User: The target is a BED-type domain-containing protein from Rotaria sp. Silwood1.

Target sequence: MDDVHMAEDNSEEEHVHVAPSTTTLTPTSSRRVRIKKRIFRTKWLLINEYSSWLQEIKHDSTKARCKACLKTFSVDCDGISAVEKHLNSNTHKKYMDLF

Starting nanobody, numbered sequentially along the chain: QVQLQESGGGLVQAGGSLRLSCAASGSTFGIIGMGWYRQAPGKEREFVAGINLNGFIRYADSVKGRFTISRDNDTVYLQMNSLKPEDTAVYYCAAVELEDDDDDFIVRYWGQGTQVTVSS

The predicted pose of the binder on its target:
Amino acid sequence: MDDVHMAEDNSEEEHVHVAPSTTTLTPTSSRRVRIKKRIFRTKWLLINEYSSWLQEIKHDSTKARCKACLKTFSVDCDGISAVEKHLNSNTHKKYMDLF
Amino acid sequence: QVQLQESGGGLVQAGGSLRLSCAASGSTFGIIGMGWYRQAPGKEREFVAGINLNGFIRYADSVKGRFTISRDNDTVYLQMNSLKPEDTAVYYCAAVELEDDDDDFIVRYWGQGTQVTVSS
Repeated sequence: MDDVHMAEDNSEEEHVHVAPSTTTLTPTSSRRVRIKKRIFRTKWLLINEYSSWLQEIKHDSTKARCKACLKTFSVDCDGISAVEKHLNSNTHKKYMDLF
Repeated sequence: QVQLQESGGGLVQAGGSLRLSCAASGSTFGIIGMGWYRQAPGKEREFVAGINLNGFIRYADSVKGRFTISRDNDTVYLQMNSLKPEDTAVYYCAAVELEDDDDDFIVRYWGQGTQVTVSS
């Protein structure tokens, strides 16, 4: 049994819950990070490096498909950078040379 | 096991056309791609064209614009137009399976080959 939780980045767990033996004055340096959900852009299909394998998923703009790898991947955090990361992955390079 | 049966080879004049077919039979569940290789006398076998389960297609540079690969179920076709004497070779159908080890893909099945001869 594994206690690892996916990023339960709930800062509350780390500070409030514990009854410390000593006085803890945690300096909080919190920055508000606004994460904007990104979407697939059809203009990406015009980019030469992507055009042969990149496919739009019309019912879910937060994802893209690689025709070569037979896989979908998310673009909602990184947008075009997710596409570029996939392009450079070893799995993608291998499936592009299937033959 | 998978068996590959090619057909459609023959003798044709330069500028002519041929259409190759390759029917796969047997336990085809593990095949993720099919395609064509060719081997001319004294040369190594070289890739010509391939198509995967999603319809992703790849061509060798030497045949782009002249050859067209397509798939219908377990049969793959190679339409060869504007043939040149340099296209003379034995053409082999190939089927690719995903290897379970560290290795990449492997052409696990080959057809017996069909001769294509292009006269000048």

All structures and binding outcomes here are computed, not measured.

Does N52S/R58K/F105A make the binder–target association less stable?

Reply: Yes, the predicted association is less stable, so the starting design remains the current lead. In the binder's CDR2, N52 hydrogen-bonds to the backbone of target K67 and A68, while R58 bonds to the backbone of target M96 and forms a salt bridge with D97. In CDR3, F105 rests against target K94, Y95 and L98. Shorter side chains may miss these partners, but the candidate has no reliable pose to confirm it.

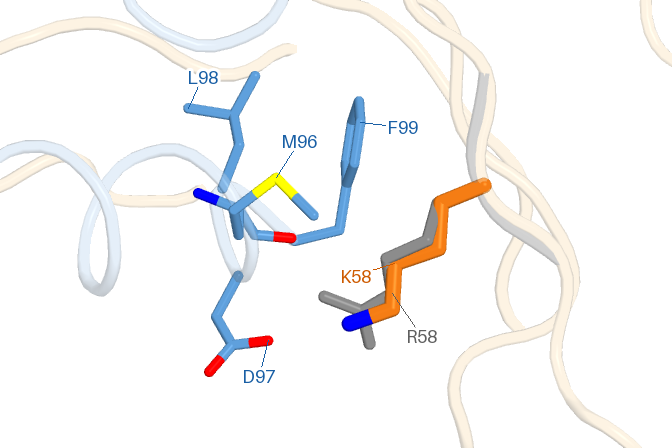
R58K is overlaid on the earlier pose near target M96, D97, L98 and F99, with the old side chain gray, the new one orange and the target blue. Here and below, any dashes link polar atoms that lie close in one sampled model; some don't hold up in repeat predictions, and the text doesn't count them.

User: Is G33I/L53I/L98R likely to be harmful to binding?

Reply: No, it is predicted to help, and it becomes the current lead. In CDR1, I33 packs against target L98 and F99, which glycine only grazes. Binder I53 gains contact with target L70, and binder R98 hydrogen-bonds to target Y95, despite lying near the positive K71. Elsewhere, binder F56 and R58 gain packing, while I32 and V96 lose some and R58 gives up its salt bridge. Better coverage of hydrophobic surface is a plausible reason, though no substitution is isolated.

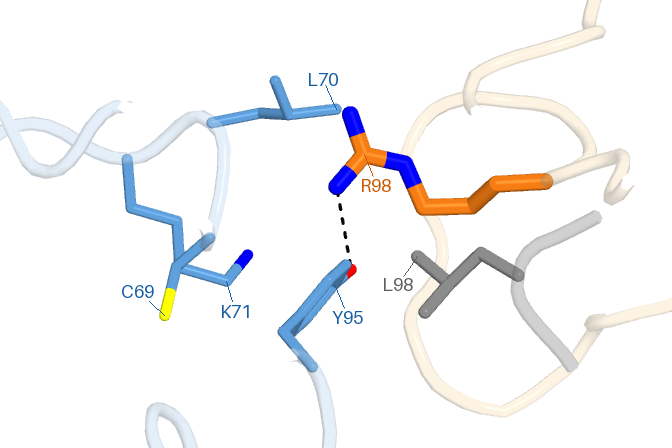
Binder L98R is shown in the new pose beside target C69, L70, K71 and Y95.

User: If we swap in N52R/N54L, does the binder hold onto the target any differently?

Reply: Yes, its predicted hold is far weaker. In the current lead, N52 bonds to the target backbone at K67 and A68, and binder N54 lies against target K67 and L70. The candidate cannot be placed confidently, but arginine may be too long for such a close approach to the backbone.

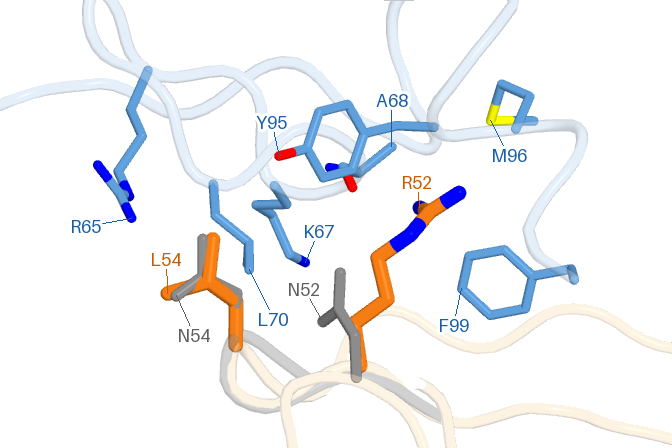
N52R/N54L is overlaid on the earlier pose near target R65, K67, A68 and L70.

User: Is binding gained or reduced with N54I/R58Y/D103A?

Reply: Greatly reduced, the prediction says, with no dependable pose. Binder D103 forms a salt bridge with target K71 and hydrogen-bonds to Y95, neither of which an alanine side chain can do. The other substitutions put at risk binder N54's packing and R58's bond to target M96, so the cause may be shared.

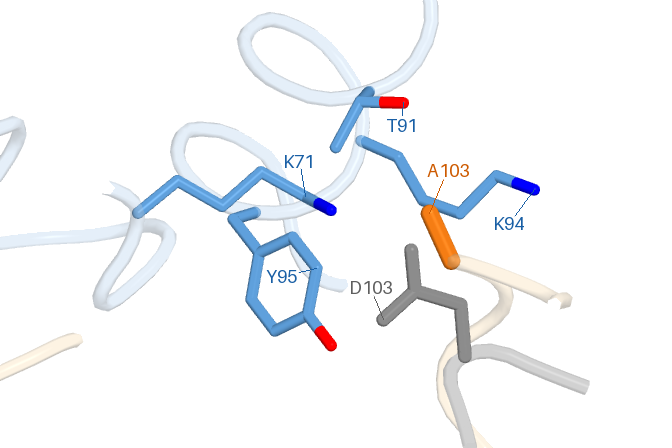
D103A is shown with target K71, T91, K94 and Y95.

User: If we introduce I33L/F56Y/R58V, should we expect the binder to improve?

Reply: No, expect a steep decline. Binder F56 nestles among target S52, W53, K67, A68, M96 and F99, where an added hydroxyl may not fit. Valine lacks the reach of binder R58, and leucine reshapes the side chain facing target L98 and F99. Without a trustworthy pose, these remain inferences.

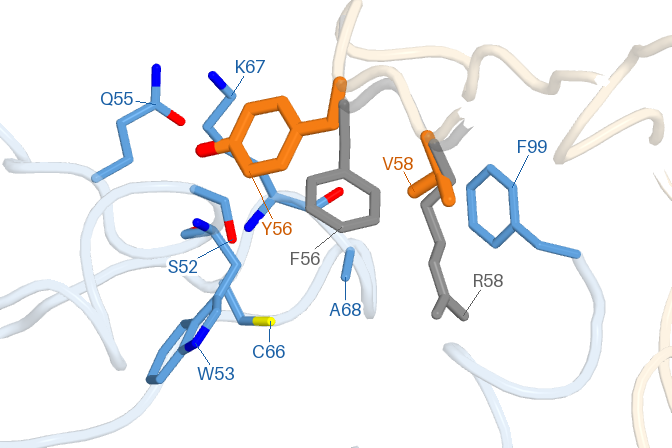
F56Y/R58V is overlaid on the earlier pose near target S52, W53, K67, A68 and F99.

User: Is G30S/N52T/R58K predicted to be the better binder here?

Reply: No, it is predicted to be worse. Binder T52 keeps the bond to target K67 but trades the A68 bond for packing against A68 and F99. Binder K58 touches target F99 but loses M96, and binder Y37 loses its bond to the F99 backbone. Position 30 makes no steady contact either way. The lost hydrogen bonds may outweigh the new packing.

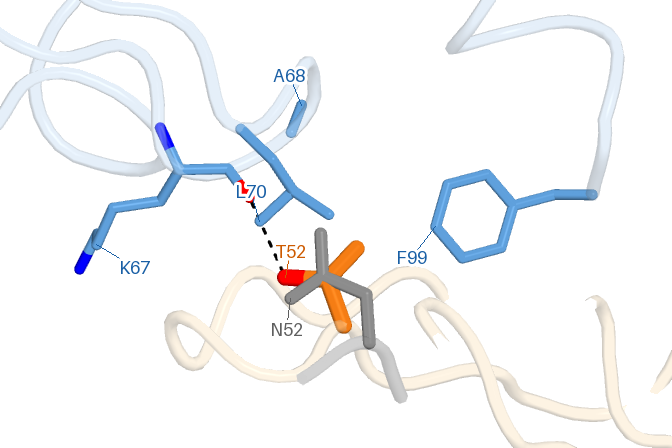
N52T is shown with target K67, A68, L70 and F99.

User: Does G50D/N52Y make the association less stable?

Reply: Yes, the modelled association is much less stable, and no convincing pose emerges. Binder G50 just brushes target F99, so aspartate might put a charge beside that hydrophobic ring. Tyrosine is also much bulkier than binder N52 and may not reproduce its bonds to the target backbone.

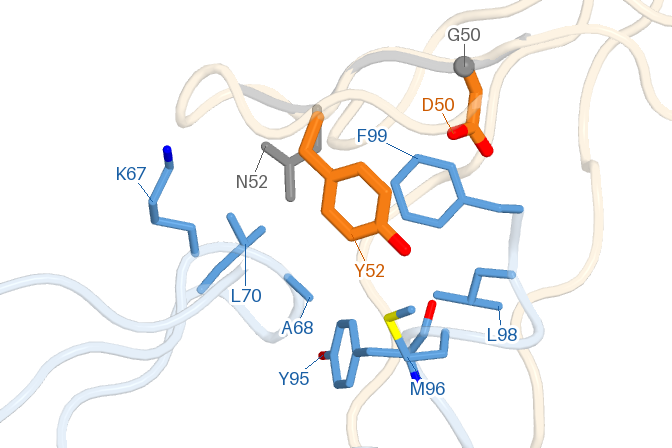
G50D/N52Y is overlaid on the earlier pose near target K67, A68, L98 and F99.

User: Is I53L/F56L/R98T likely to harm binding?

Reply: Yes, it is predicted to be harmful. Binder L53 still meets target L70, but binder L56 misses target S52 and M96, which phenylalanine reaches. Binder T98 loses arginine's bond to target Y95. The contact between binder I32 and target L70 also goes, as does binder N52's bond to A68. Removing a positive charge near target K71 apparently does not compensate.

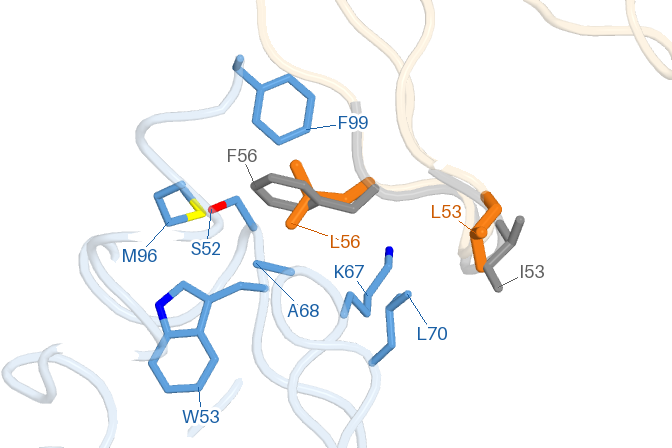
I53L/F56L is shown with target S52, W53, K67, A68, L70, M96 and F99.

User: With I33L/I53T/R98P swapped in, does the binder hold on any differently?

Reply: Yes, it is expected to lose much of its hold, and its placement is uncertain. Binder I33 and I53 cover target L98, F99 and L70, and the substitutions reshape one and make the other smaller and more polar. Proline cannot supply arginine's bond to target Y95 and may distort CDR3.

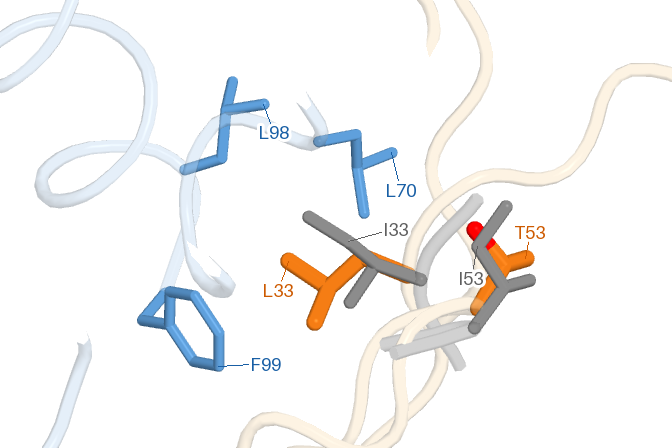
I33L/I53T is shown with target L70, L98 and F99.

User: Is binding gained or reduced with N52T alone?

Reply: Predicted binding is sharply reduced. This suggests that the current lead relies on asparagine's bonds to the backbone of target K67 and A68. Yet threonine has a defined pose alongside G30S/R58K and no credible one here, a difference the contacts do not explain.

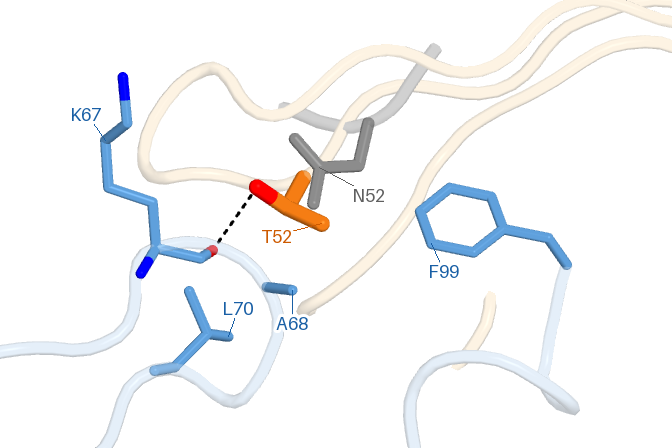
N52T is shown beside target K67, A68, L70 and F99.

User: Should we expect an improvement from R58L?

Reply: No, expect a large decline, with no reliable pose. Binder R58 lies against target M96 and F99 while hydrogen-bonding to the M96 backbone. Leucine offers hydrophobic surface but neither the length nor the charged tip, so one or both probably matter here.

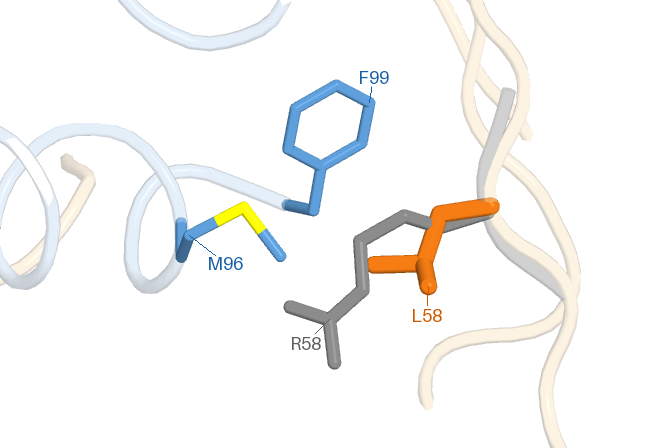
R58L is overlaid on the earlier pose near target M96 and F99.

User: Is I32V/I33V/I106P predicted to be the better binder?

Reply: No, it is predicted to be far worse. Binder V33 and P106 keep their hydrophobic partners, but V32 loses target L70 and only grazes L98. Binder N54 also leaves target K67, and binder R98 loses its bond to Y95. Smaller side chains and a backbone-constraining proline may loosen the fit beyond their own positions.

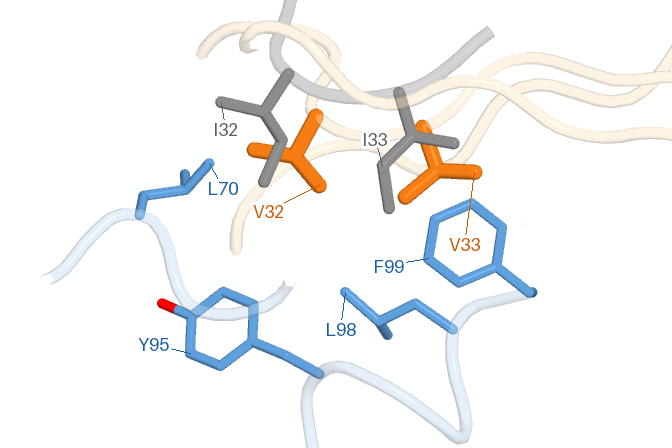
I32V/I33V is shown with target L70, Y95, L98 and F99.

User: Does I32K/N52Y/R58L destabilize the association?

Reply: Yes, the computed association is far less stable, and the pose is unresolved. R58L is already unfavorable alone. In addition, lysine brings a charge to where binder I32 meets target L70, and tyrosine replaces the asparagine that bonds to target K67 and A68.

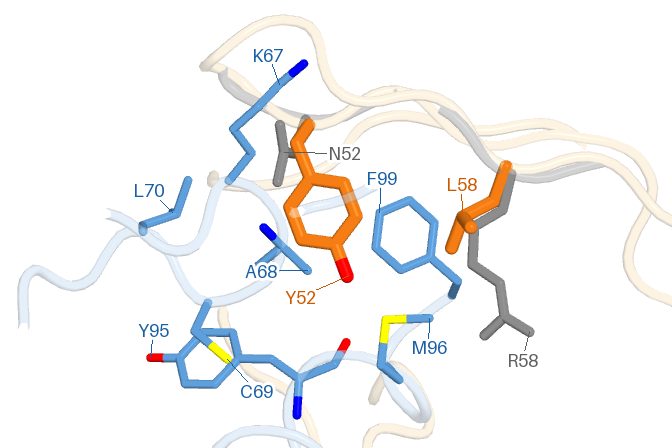
N52Y/R58L is overlaid on the earlier pose near target K67, A68, M96 and F99.

User: Is N54V/F56L/R58M likely to be harmful?

Reply: Yes, severe harm is predicted. Binder position 56 loses its broadly packed ring, and methionine cannot donate arginine's hydrogen bond to target M96. Valine also changes the shape facing target K67 and L70. With no settled pose, the share of each is unclear.

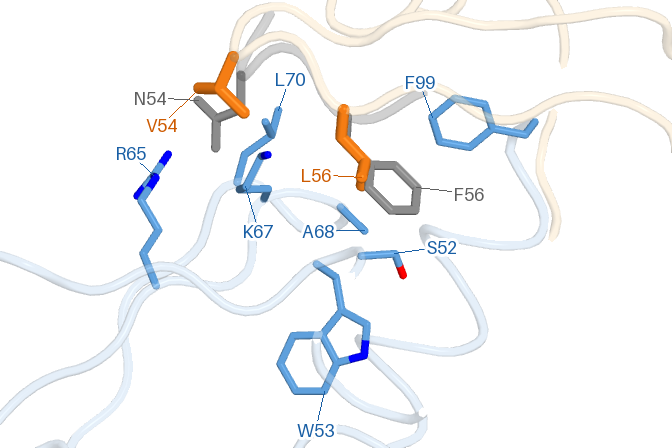
N54V/F56L is overlaid on the earlier pose near target W53, K67, A68, L70 and F99.

User: If we swap in F56I/D104W/R108W, does the binder's hold change?

Reply: Yes, its modelled hold is much poorer, and it cannot be positioned reliably. Isoleucine probably cannot fill the space of binder F56. In CDR3, bulky tryptophans replace R108, which bonds to the backbone of target L98, and D104, which lightly touches target K94.

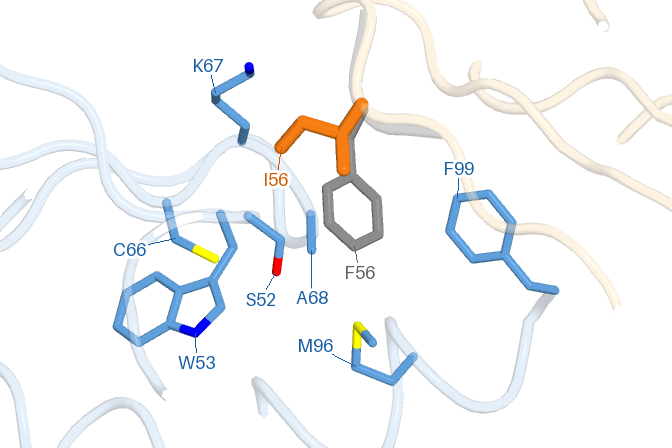
F56I is overlaid on the earlier pose near target S52, W53, K67, A68, M96 and F99.

User: Is binding gained or reduced with I51L/R108I?

Reply: It is predicted to be greatly reduced, again without a clear pose. An isoleucine side chain cannot make binder R108's hydrogen bond to target L98, a plausible cause. Binder I51 has only marginal contact with target F99, though changing it could disturb the shape of CDR2.

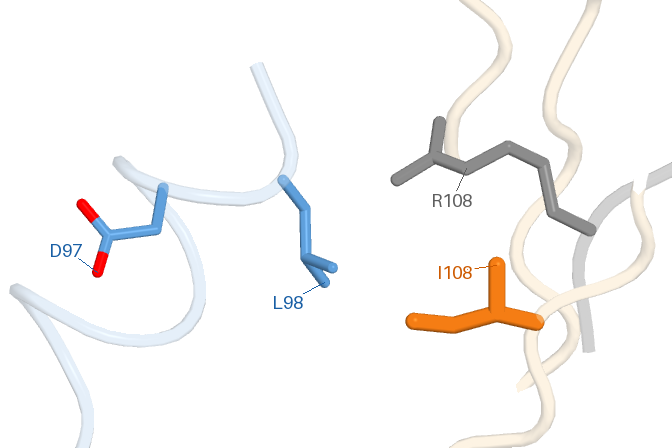
R108I is shown with target D97 and L98.

User: If we introduce N54L/D103E, should the binder improve?

Reply: Yes, improvement is expected, and this becomes the current lead. Binder L54 meets target K67 and L70 as asparagine does, perhaps suiting their nonpolar carbons better. Binder E103 keeps the salt bridge to target K71, the backbone bond to K94 and packing against Y95. Hydrogen bonds to target Y95 and A68 are lost, so the contacts do not fully explain the gain. The result suggests that N52R is the main liability in N52R/N54L.

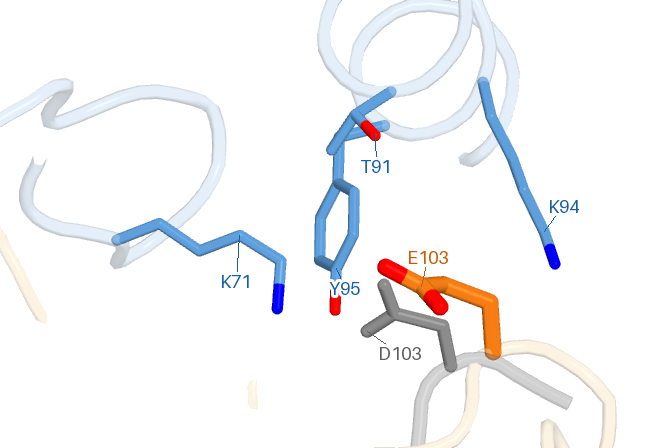
D103E is shown with target K71, T91, K94 and Y95.

User: Is N52T/R58K/E99L predicted to be the better binder?

Reply: Yes, it is predicted to be better and becomes the current lead. Binder T52 keeps the bond to target K67 and adds packing against A68 and F99. Binder K58 rests on target M96 and F99 without arginine's hydrogen bond, while binder position 99 has no steady contact before or after. Binder Y37, R98 and D101 gain hydrogen bonds to target L98, C69 and K71, respectively, as binder E103 loses its salt bridge and Y95 packing.

N52T/R58K is unfavorable earlier with G30S, so context appears to matter. Threonine may cost less now that the A68 bond is already gone, or E99L may rearrange CDR3.

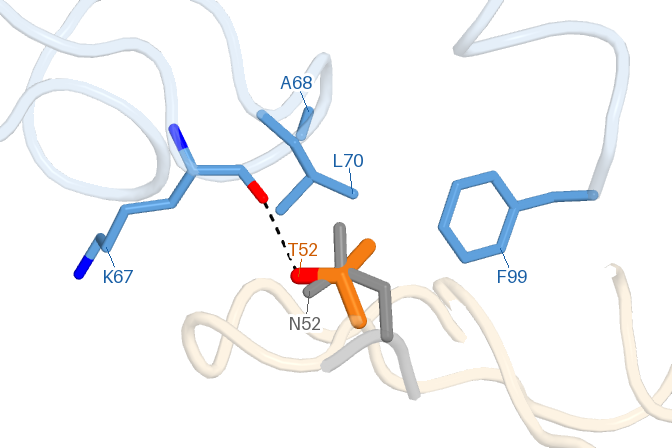
N52T is shown near target K67, A68, L70 and F99.

User: Does I106F make the association less stable?

Reply: No, the predicted association is more stable, making this the current lead. In CDR3, isoleucine packs only against target L98, whereas phenylalanine also reaches K94 and Y95. The gain belongs to this single substitution, probably because the ring covers more of the target helix.

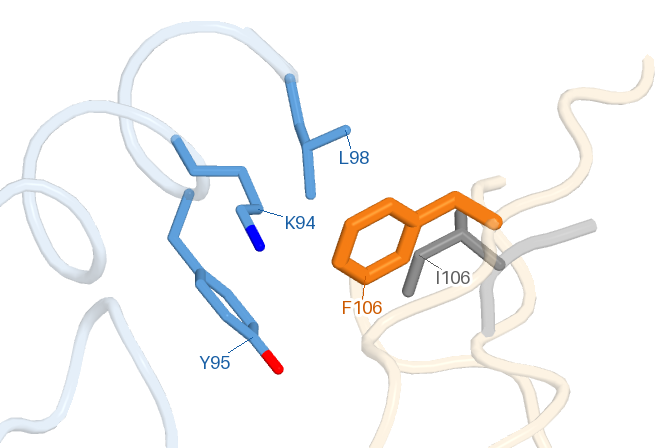
I106F is shown with target K94, Y95 and L98.

User: Which design is best overall, and what does this target want from a binder?

Reply: The best design carries G33I/N52T/L53I/N54L/R58K/L98R/E99L/D103E/I106F. It is predicted to bind far better than the start, with a confidently modelled interface.

Its sequence is: QVQLQESGGGLVQAGGSLRLSCAASGSTFGIIIMGWYRQAPGKEREFVAGITILGFIKYADSVKGRFTISRDNDTVYLQMNSLKPEDTAVYYCAAVERLDDDEDFFVRYWGQGTQVTVSS

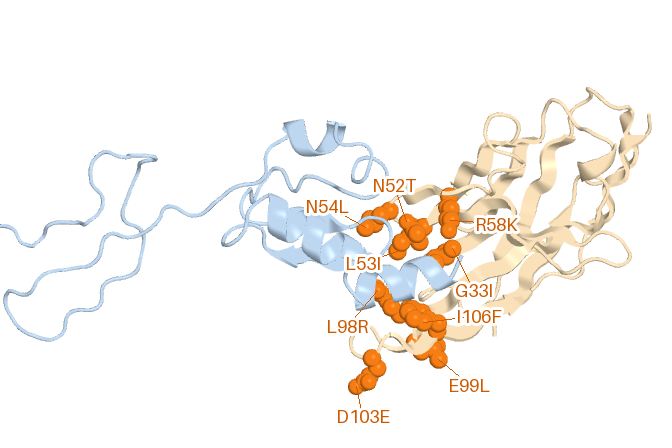
The final complex shows the target in pale blue, the binder in pale orange and the side chains that differ from the start as orange spheres.

The predictions favor hydrophobic coverage of target L70, Y95, L98 and F99. The binder supplies it with isoleucines at 32, 33 and 53, leucine at 54, and phenylalanines at 47, 56 and 106. Binder F56 spans a broad patch that includes target W53 and M96, and F106 is the only gain traced to a single substitution.

Around that core, they favor a small polar residue at binder 52 to bond to the backbone of target K67, and a long, positive one at binder 58. Threonine and lysine work there only in the later background. In CDR3, R98 and R108 hydrogen-bond to target Y95 and L98, while acidic D104 pairs with target K71 and K94.

The predictions disfavor candidates with bulky residues at binder 52, uncharged ones at 58, smaller ones at 32 and 33, or replacements for F56, R98 or R108. Most of that evidence comes from combined substitutions, so a residue that appears in a losing candidate can still be useful with different neighbors.